# Mutating a minibinder against fibroblast growth factor 1

Our target is fibroblast growth factor 1 from Tenebrionidae: MHGNAEWHGNQMQLYSETRYNLTIRGNGEVLGTQDSADSDSKLELTSAGDVSIVRIRGLESQLYLCFDPEGNLYGEADPDAEATVFEEHFQGSYTGFRSKAYPDWYVGIKKSGLAKNGKRTRWGQKAVKFLPRKRNFCS

Our starting point is a 74-residue minibinder: MSEELREVIEEFDEVVDAFEDKGRKIDRSTFELIVEIAEVEPSAIQDLKNIVERLRAMLAAGILPPEPVEAEND

Modelled complex:
């Protein structure tokens, strides 16, 4: 599982310090779930070029995590949309995901389970701290 | 607490101490959260091991993560 992940085998759940798995619904809604078996929280991270530069895709929904210009997270069908690219920032025991298109914005899930607007995010907030929990979703 | 969980906690504390000897504090908040999970879900122990492995690799490479920032309203 760990240390032997293949580039295309980076399947995981992204668990926030606010105690939710990041979730991308088929209707494009992004939120957190506390149901560890929720199929929309099964994600795949793929390289988007350089080291630590990734796209995040829901395996079930096939939608890509994306920011709109107003700072809302949503699921985007077009993988080539510019705001689908994130930079992984590792800090100690957690990882943050910073938008390449909007460099002041981080992926975040609020304590309520709702996606945090990127305009209200900042490095170090609980909402933007994630543990990538690597999984094998072969069923 | 399982022996495996105790061992990984000790390994984490050791690597944190090594960073602190180099003048850099390490954010412990996510590790501690996952320890809580690992007490009832032993599969989370591997997640903890992954954190320790990543930190050890950074230490060996001379990479110091940024100083922790105090959490604010989420």
């Amino acid at each position: 599982m760990h240390g032997n992940a293949e580039w295309h085998g980076n399947q995981m759940q992204l668990y926030s310090e606010t105690r939710y798995n990041l979730t991308i619904r088929g209707n494009g809604e992004v939120l957190g779930t506390q149901d560890s078996a929720d199929s929309d929280s099964k994600l795949e991270l793929t390289s988007a070029g350089d080291v630590s530069i990734v796209r995040i895709r829901g395996l079930e929904s096939q939608l890509y995590l994306c920011f709109d210009p107003e700072g809302n997270l949503y699921g985007e069908a077009d993988p080539d949309a510019e705001a689908t690219v994130f930079e992984e920032h590792f800090q100690g025991s957690y990882t943050g995901f910073r938008s390449k298109a909007y460099p002041d914005w981080y992926v975040g899930i609020k304590k309520s389970g709702l996606a945090k607007n990127g305009k209200r995010t900042r490095w170090g907030q609980k909402a933007v701290k994630f543990l990538p929990r690597k999984r094998n979703f072969c069923s | 607490m399982s022996e495996e969980l105790r061992e990984v906690i000790e390994e984490f504390d050791e690597v944190v101490d090594a960073f602190e000897d180099k003048g850099r504090k390490i954010d412990r908040s996510t590790f501690e959260l996952i320890v809580e999970i690992a007490e009832v879900e032993p599969s989370a122990i591997q997640d903890l091991k992954n954190i320790v492995e990543r930190l050890r690799a950074m230490l060996a490479a001379g990479i110091l993560p940024p100083e922790p920032v105090e959490a604010e309203n989420d």

Now the site. The binder's second and third helices rest on target strands bearing Tyr15, Phe90, Tyr94 and Leu131, among the basic Arg19, Lys129 and Arg133. A binder loop meets the target's Gly92 and Ser93, and the binder's tail runs toward the target's Trp123.

Every structure and binding effect we discuss is computed rather than measured. We compare each mutant with the parent, meaning the best design so far.

## 1. Glutamine 46 to leucine

Introducing glutamine 46 to leucine leaves the binder's predicted affinity about the same. Neither side chain makes steady contact from this spot on the third helix, so the added hydrophobicity presumably has nothing to work on.

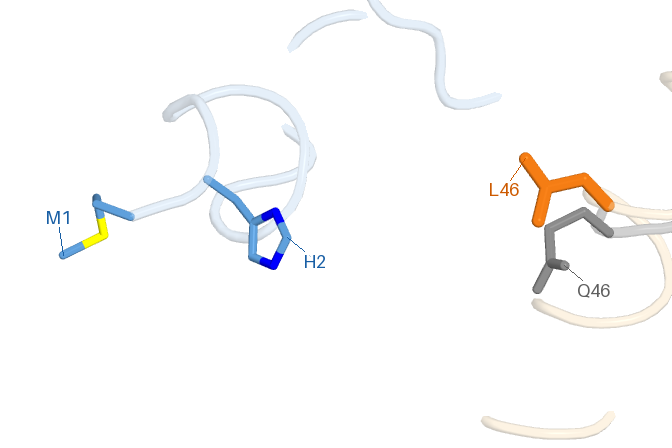
Glutamine 46 to leucine near the target's Met1 and His2, with the old side chain gray, the new one orange and target residues blue. Dashes in these pictures mark polar contacts in a single prediction; a bond that most other predictions lack is treated as absent in the text.

## 2. Alanine 71 to tryptophan

In terms of modelled binding, alanine 71 to tryptophan is neither a gain nor a loss. In the tail, alanine grazes the target's Gly124, while tryptophan packs against Lys126. Elsewhere, hydrogen bonds to the target's Lys129 and Ser93 disappear, perhaps cancelling the benefit.

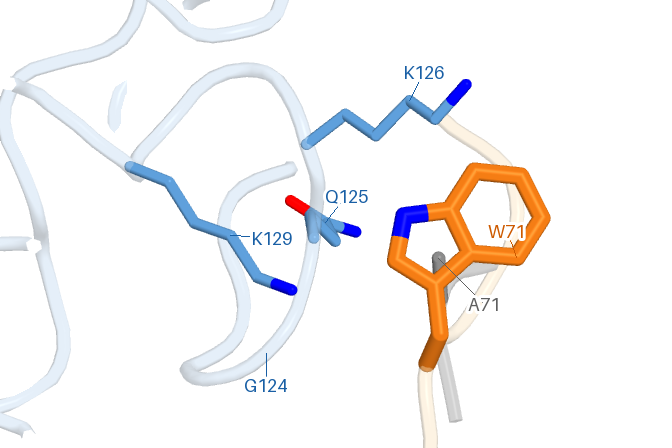
Alanine 71 to tryptophan, with the target's Gly124, Gln125, Lys126 and Lys129.

## 3. Isoleucine 26 to threonine

For isoleucine 26 to threonine, predicted affinity falls sharply. This loop isoleucine lies against the target's Gly92, and the mutant cannot be placed on the target with confidence. Glycine leaves its backbone open to close packing, and a smaller, polar threonine may cover it poorly.

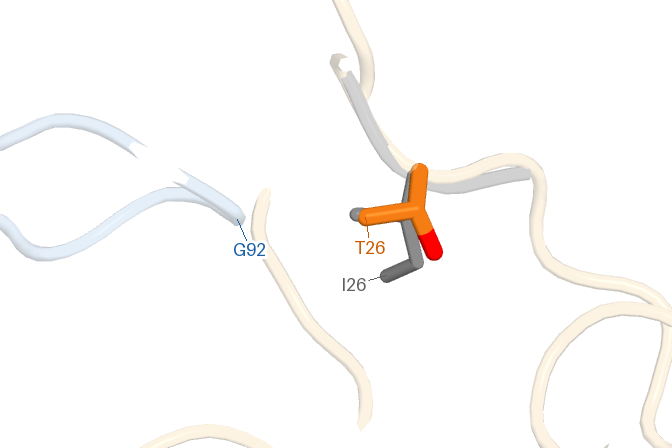
Isoleucine 26 to threonine, laid onto the parent's pose beside the target's Gly92.

## 4. Aspartate 74 to serine

When we change aspartate 74 to serine, computed binding is essentially unchanged. Both versions of the binder's last residue only brush the target around Lys111, Lys116 and Ala127. The charge seems to matter little in so loose an arrangement.

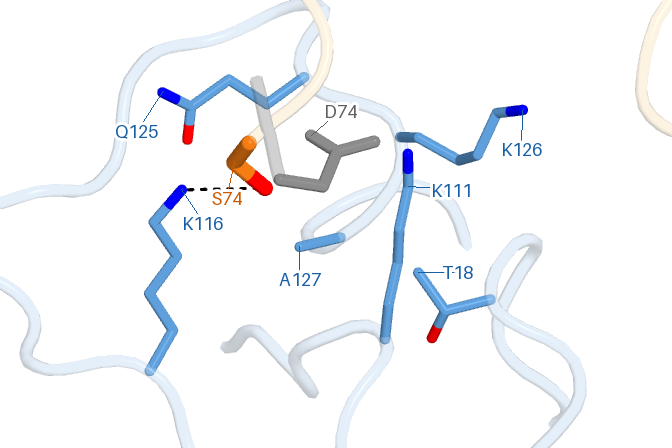
Aspartate 74 to serine, near the target's Lys111, Lys116, Gln125 and Ala127.

## 5. Asparagine 50 to aspartate

The binder bearing asparagine 50 to aspartate is predicted to perform like the parent. This third-helix position has no lasting contact either way, so the new charge apparently finds no partner.

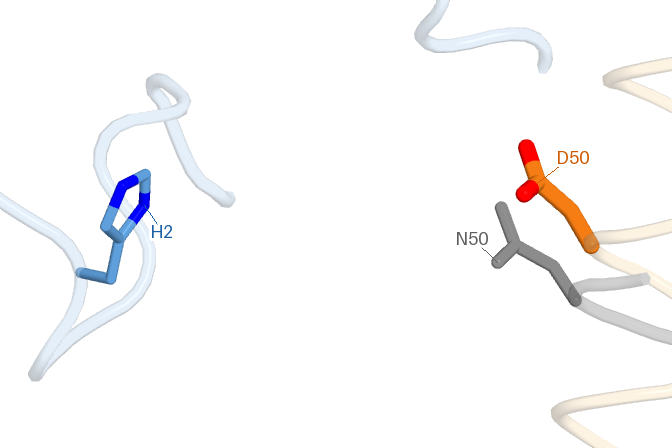
Asparagine 50 to aspartate, with the target's His2.

## 6. Isoleucine 51 to leucine

Changing isoleucine 51 to leucine maintains the expected affinity. This third-helix side chain keeps touching the target's Ser93 and trades Leu131 for Phe90. Contacts with the target's Gln91, Ser93 and Lys129 drop out elsewhere, yet either hydrophobic shape seems to serve.

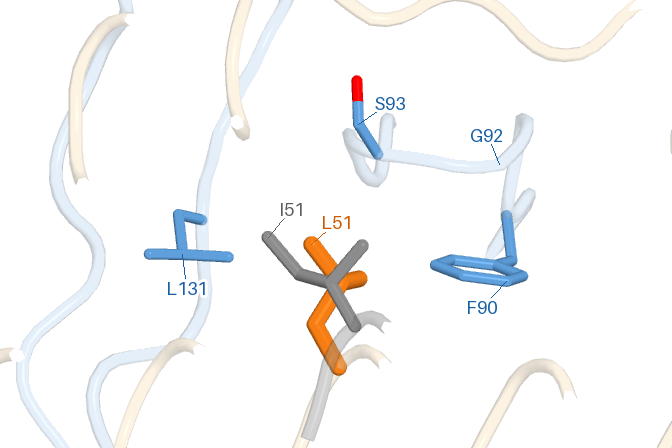
Isoleucine 51 to leucine, among the target's Phe90, Gly92, Ser93 and Leu131.

## 7. Glutamate 72 to aspartate

For predicted binding, glutamate 72 to aspartate is no step forward or back. The tail's glutamate forms a salt bridge with the target's Arg122, whereas the shorter aspartate just skims Gln125. We can infer that this bridge is worth little.

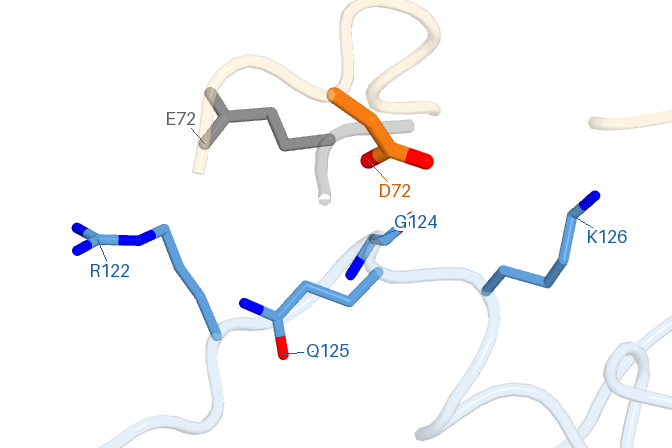
Glutamate 72 to aspartate, with the target's Arg122, Gly124, Gln125 and Lys126.

## 8. Valine 69 to arginine

The valine 69 to arginine mutant holds its modelled affinity. Both side chains reach from the tail to the target's Trp123. Arginine can lie along an aromatic ring, which may explain how it stands in for valine.

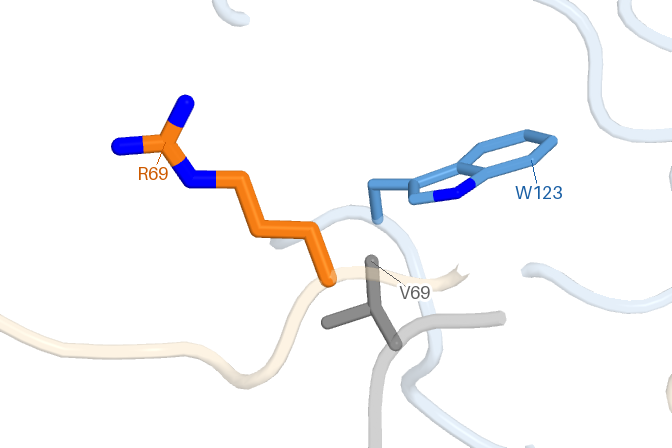
Valine 69 to arginine beside the target's Trp123, with the parent laid onto the mutant's pose.

## 9. Aspartate 74 to asparagine

With aspartate 74 changed to asparagine, predicted binding stays about where it was. Where aspartate only grazes the target, asparagine packs against Lys111 and Lys126 and hydrogen-bonds to the backbone of Lys126 and Ala127. The contacts don't explain why this brings no gain.

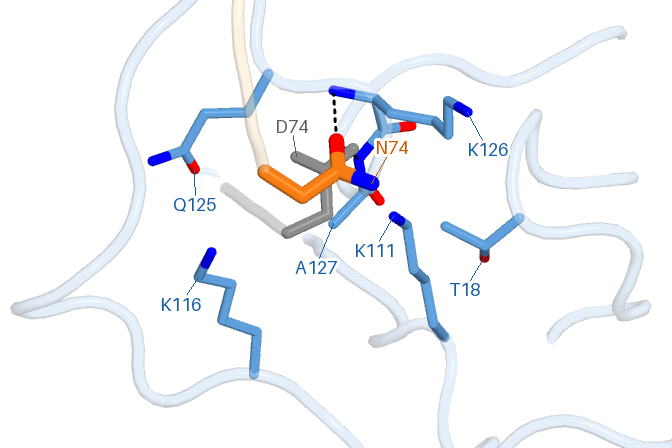
Aspartate 74 to asparagine, with the target's Lys111, Lys116, Lys126 and Ala127.

## 10. Asparagine 50 to leucine

The binder with asparagine 50 to leucine matches the parent in computed binding. Unlike asparagine, leucine reaches the target's Lys134. With aspartate also neutral here, the position looks peripheral, and our parent is still the starting design.

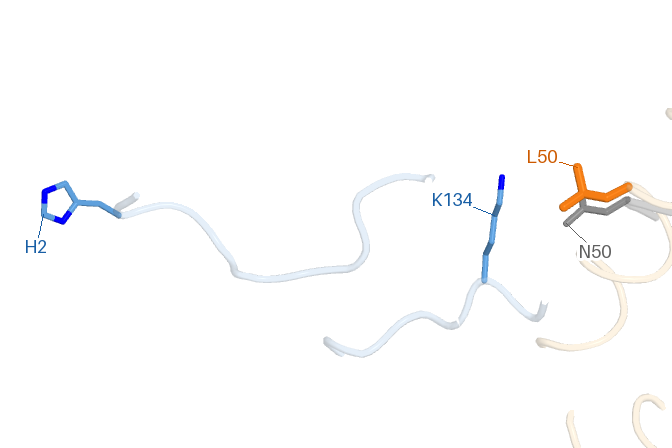
Asparagine 50 to leucine, with the target's His2 and Lys134.

## 11. Isoleucine 37 to tryptophan

Introducing isoleucine 37 to tryptophan greatly lowers predicted affinity. Isoleucine packs from the second helix onto the target's Tyr15, but with tryptophan no reliable binding arrangement emerges. The large ring system probably does not fit this space.

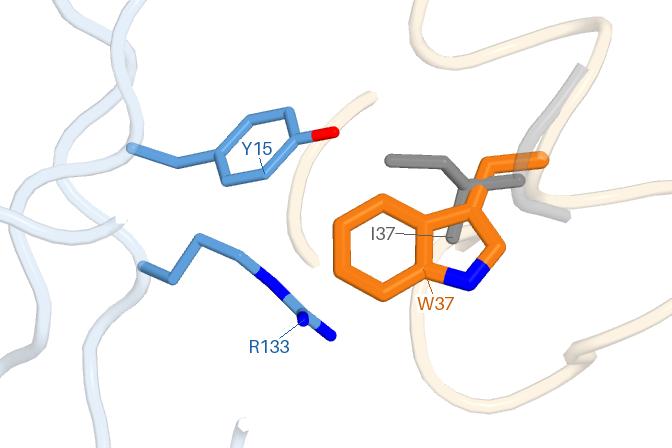
Isoleucine 37 to tryptophan, with the target's Tyr15 and Arg133.

## 12. Leucine 33 to alanine

In modelled binding, leucine 33 to alanine is a step backward. One helical turn from position 37, leucine spans the target's Tyr15, Glu17 and Arg19. Alanine holds on to none of them, so lost packing is the likely cause.

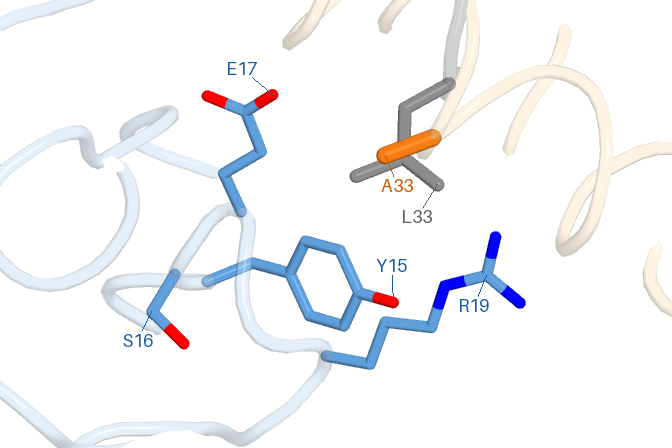
Leucine 33 to alanine, facing the target's Tyr15, Ser16, Glu17 and Arg19.

## 13. Asparagine 73 to aspartate

For asparagine 73 to aspartate, predicted affinity increases. Asparagine has no steady partner, while aspartate packs against the target's Gln125 and Lys126 and hydrogen-bonds to the backbone of Lys126 and Ala127.

The surrounding tail changes too. The binder's Ala71 forms a backbone hydrogen bond with the target's Gly124, and its Glu70 pairs with Lys129, while its Ser29 lets go of Lys129 and its Glu72 of Arg122. Since asparagine at 74 makes similar backbone bonds without benefit, the gain may come from extra negative charge seating the tail on this basic loop. This mutant becomes the parent.

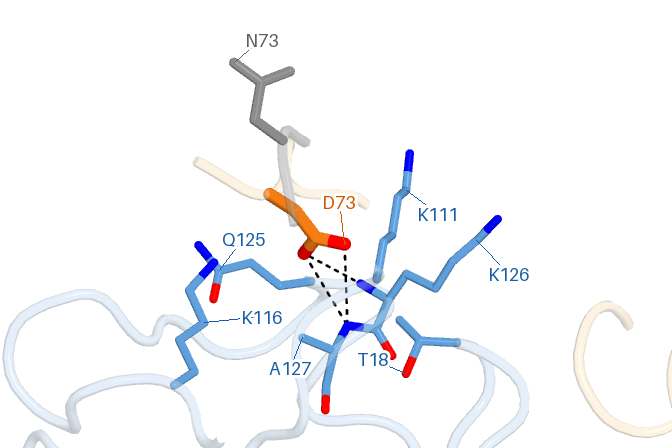
Asparagine 73 to aspartate, with the target's Lys111, Lys116, Gln125, Lys126 and Ala127.

## 14. Threonine 30 to methionine

When threonine 30 to methionine enters the new parent, computed binding improves. From the second helix, threonine touches the target's Ser93, Tyr94 and Leu131. Methionine keeps these, extends to Glu17 and Phe130, and hydrogen-bonds through its backbone to Ser93.

The binder's Asp47 loses the target's Leu131, and its Glu70 loses Lys129, but the long, flexible side chain seems to fill this largely hydrophobic patch well enough to compensate. We carry it forward with Asp73.

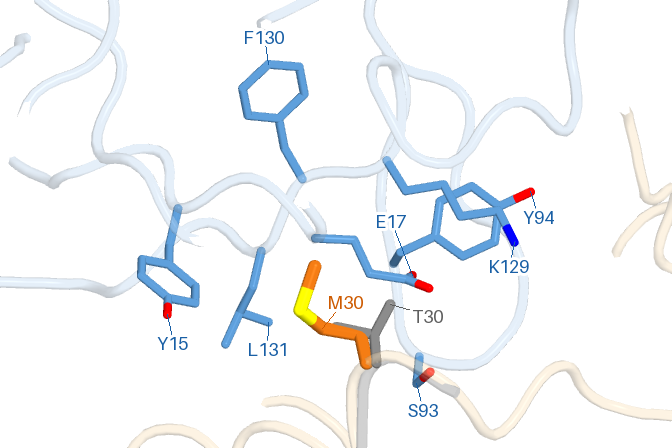
Threonine 30 to methionine, among the target's Glu17, Ser93, Tyr94, Phe130 and Leu131.

## 15. Aspartate 47 to glutamate

The binder bearing aspartate 47 to glutamate is predicted to underperform the parent. On the third helix, aspartate forms salt bridges with the target's Arg133 and Arg135, while glutamate keeps only Arg133. Hydrogen bonds gained elsewhere, to the target's Lys129 and Gln91, do not make up the difference. The charge is the same, so length probably matters, and we keep aspartate.

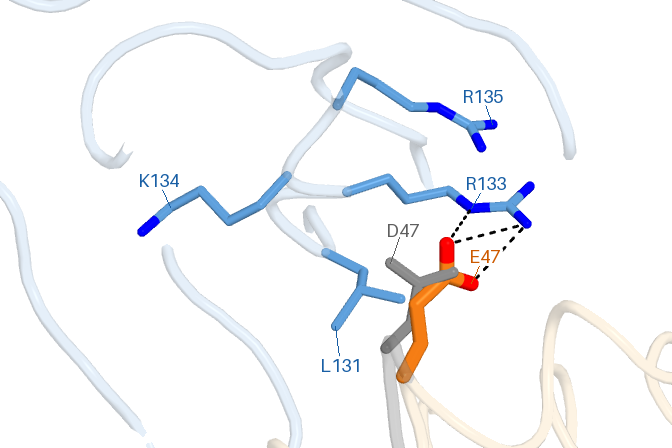
Aspartate 47 to glutamate, with the target's Leu131, Arg133, Lys134 and Arg135.

## 16. Alanine 44 to tryptophan

Introducing alanine 44 to tryptophan raises predicted affinity. Alanine, on the third helix, hardly reaches the target's Arg133, whereas tryptophan packs against both Arg133 and Tyr15. A broad aromatic face suits such neighbors, and here there appears to be room for it.

The binder's Leu33 gives up the target's Tyr15, and its Glu41 gives up Arg133. Meanwhile, its Ser29 and Glu70 regain Lys129, and its Asp47 regains Leu131. We keep this mutation.

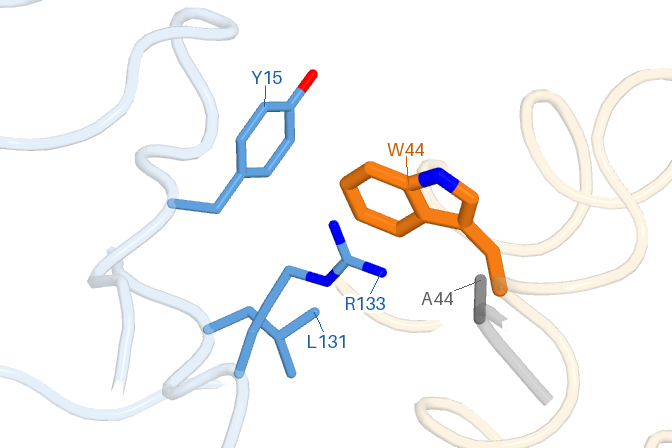
Alanine 44 to tryptophan, with the target's Tyr15, Leu131 and Arg133.

## What this target wants

Our best design combines Met30, Trp44 and Asp73. It has a confidently modelled interface and is predicted to bind far better than the start.

Here is its sequence: MSEELREVIEEFDEVVDAFEDKGRKIDRSMFELIVEIAEVEPSWIQDLKNIVERLRAMLAAGILPPEPVEAEDD

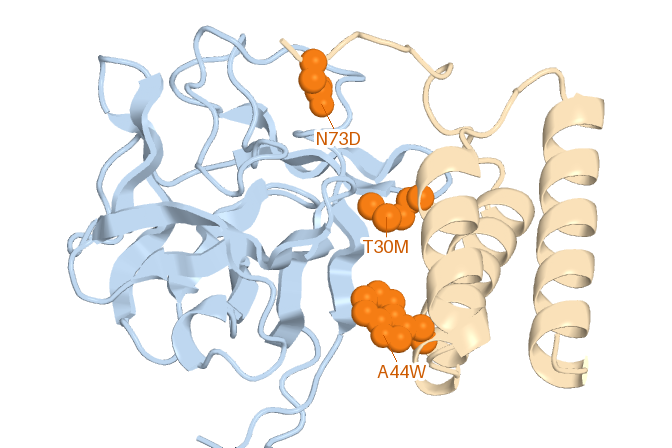
The final complex, with the target pale blue, the binder pale orange and the changed side chains as orange spheres.

The predictions favor fitted hydrophobic packing. On the binder, that means isoleucine 26 against the target's Gly92, methionine 30 by Tyr94, Phe130 and Leu131, leucine 33 by Glu17, isoleucine 37 on Tyr15, and tryptophan 44 against Tyr15 and Arg133. Binder position 51 accepts isoleucine or leucine.

Around that core, they favor well-placed acids: aspartate 47 at the target's Arg133, and aspartate 73 at the loop around Lys126. The binder's Asp27 and Glu36 also pair with the target's Lys129 and Arg19, though we have not tested them.

The mutations tried at binder positions 46, 50, 69, 71, 72 and 74 make little predicted difference. What the predictions warn against is a smaller polar residue at 26, trimming 33, crowding 37, or lengthening the acid at 47.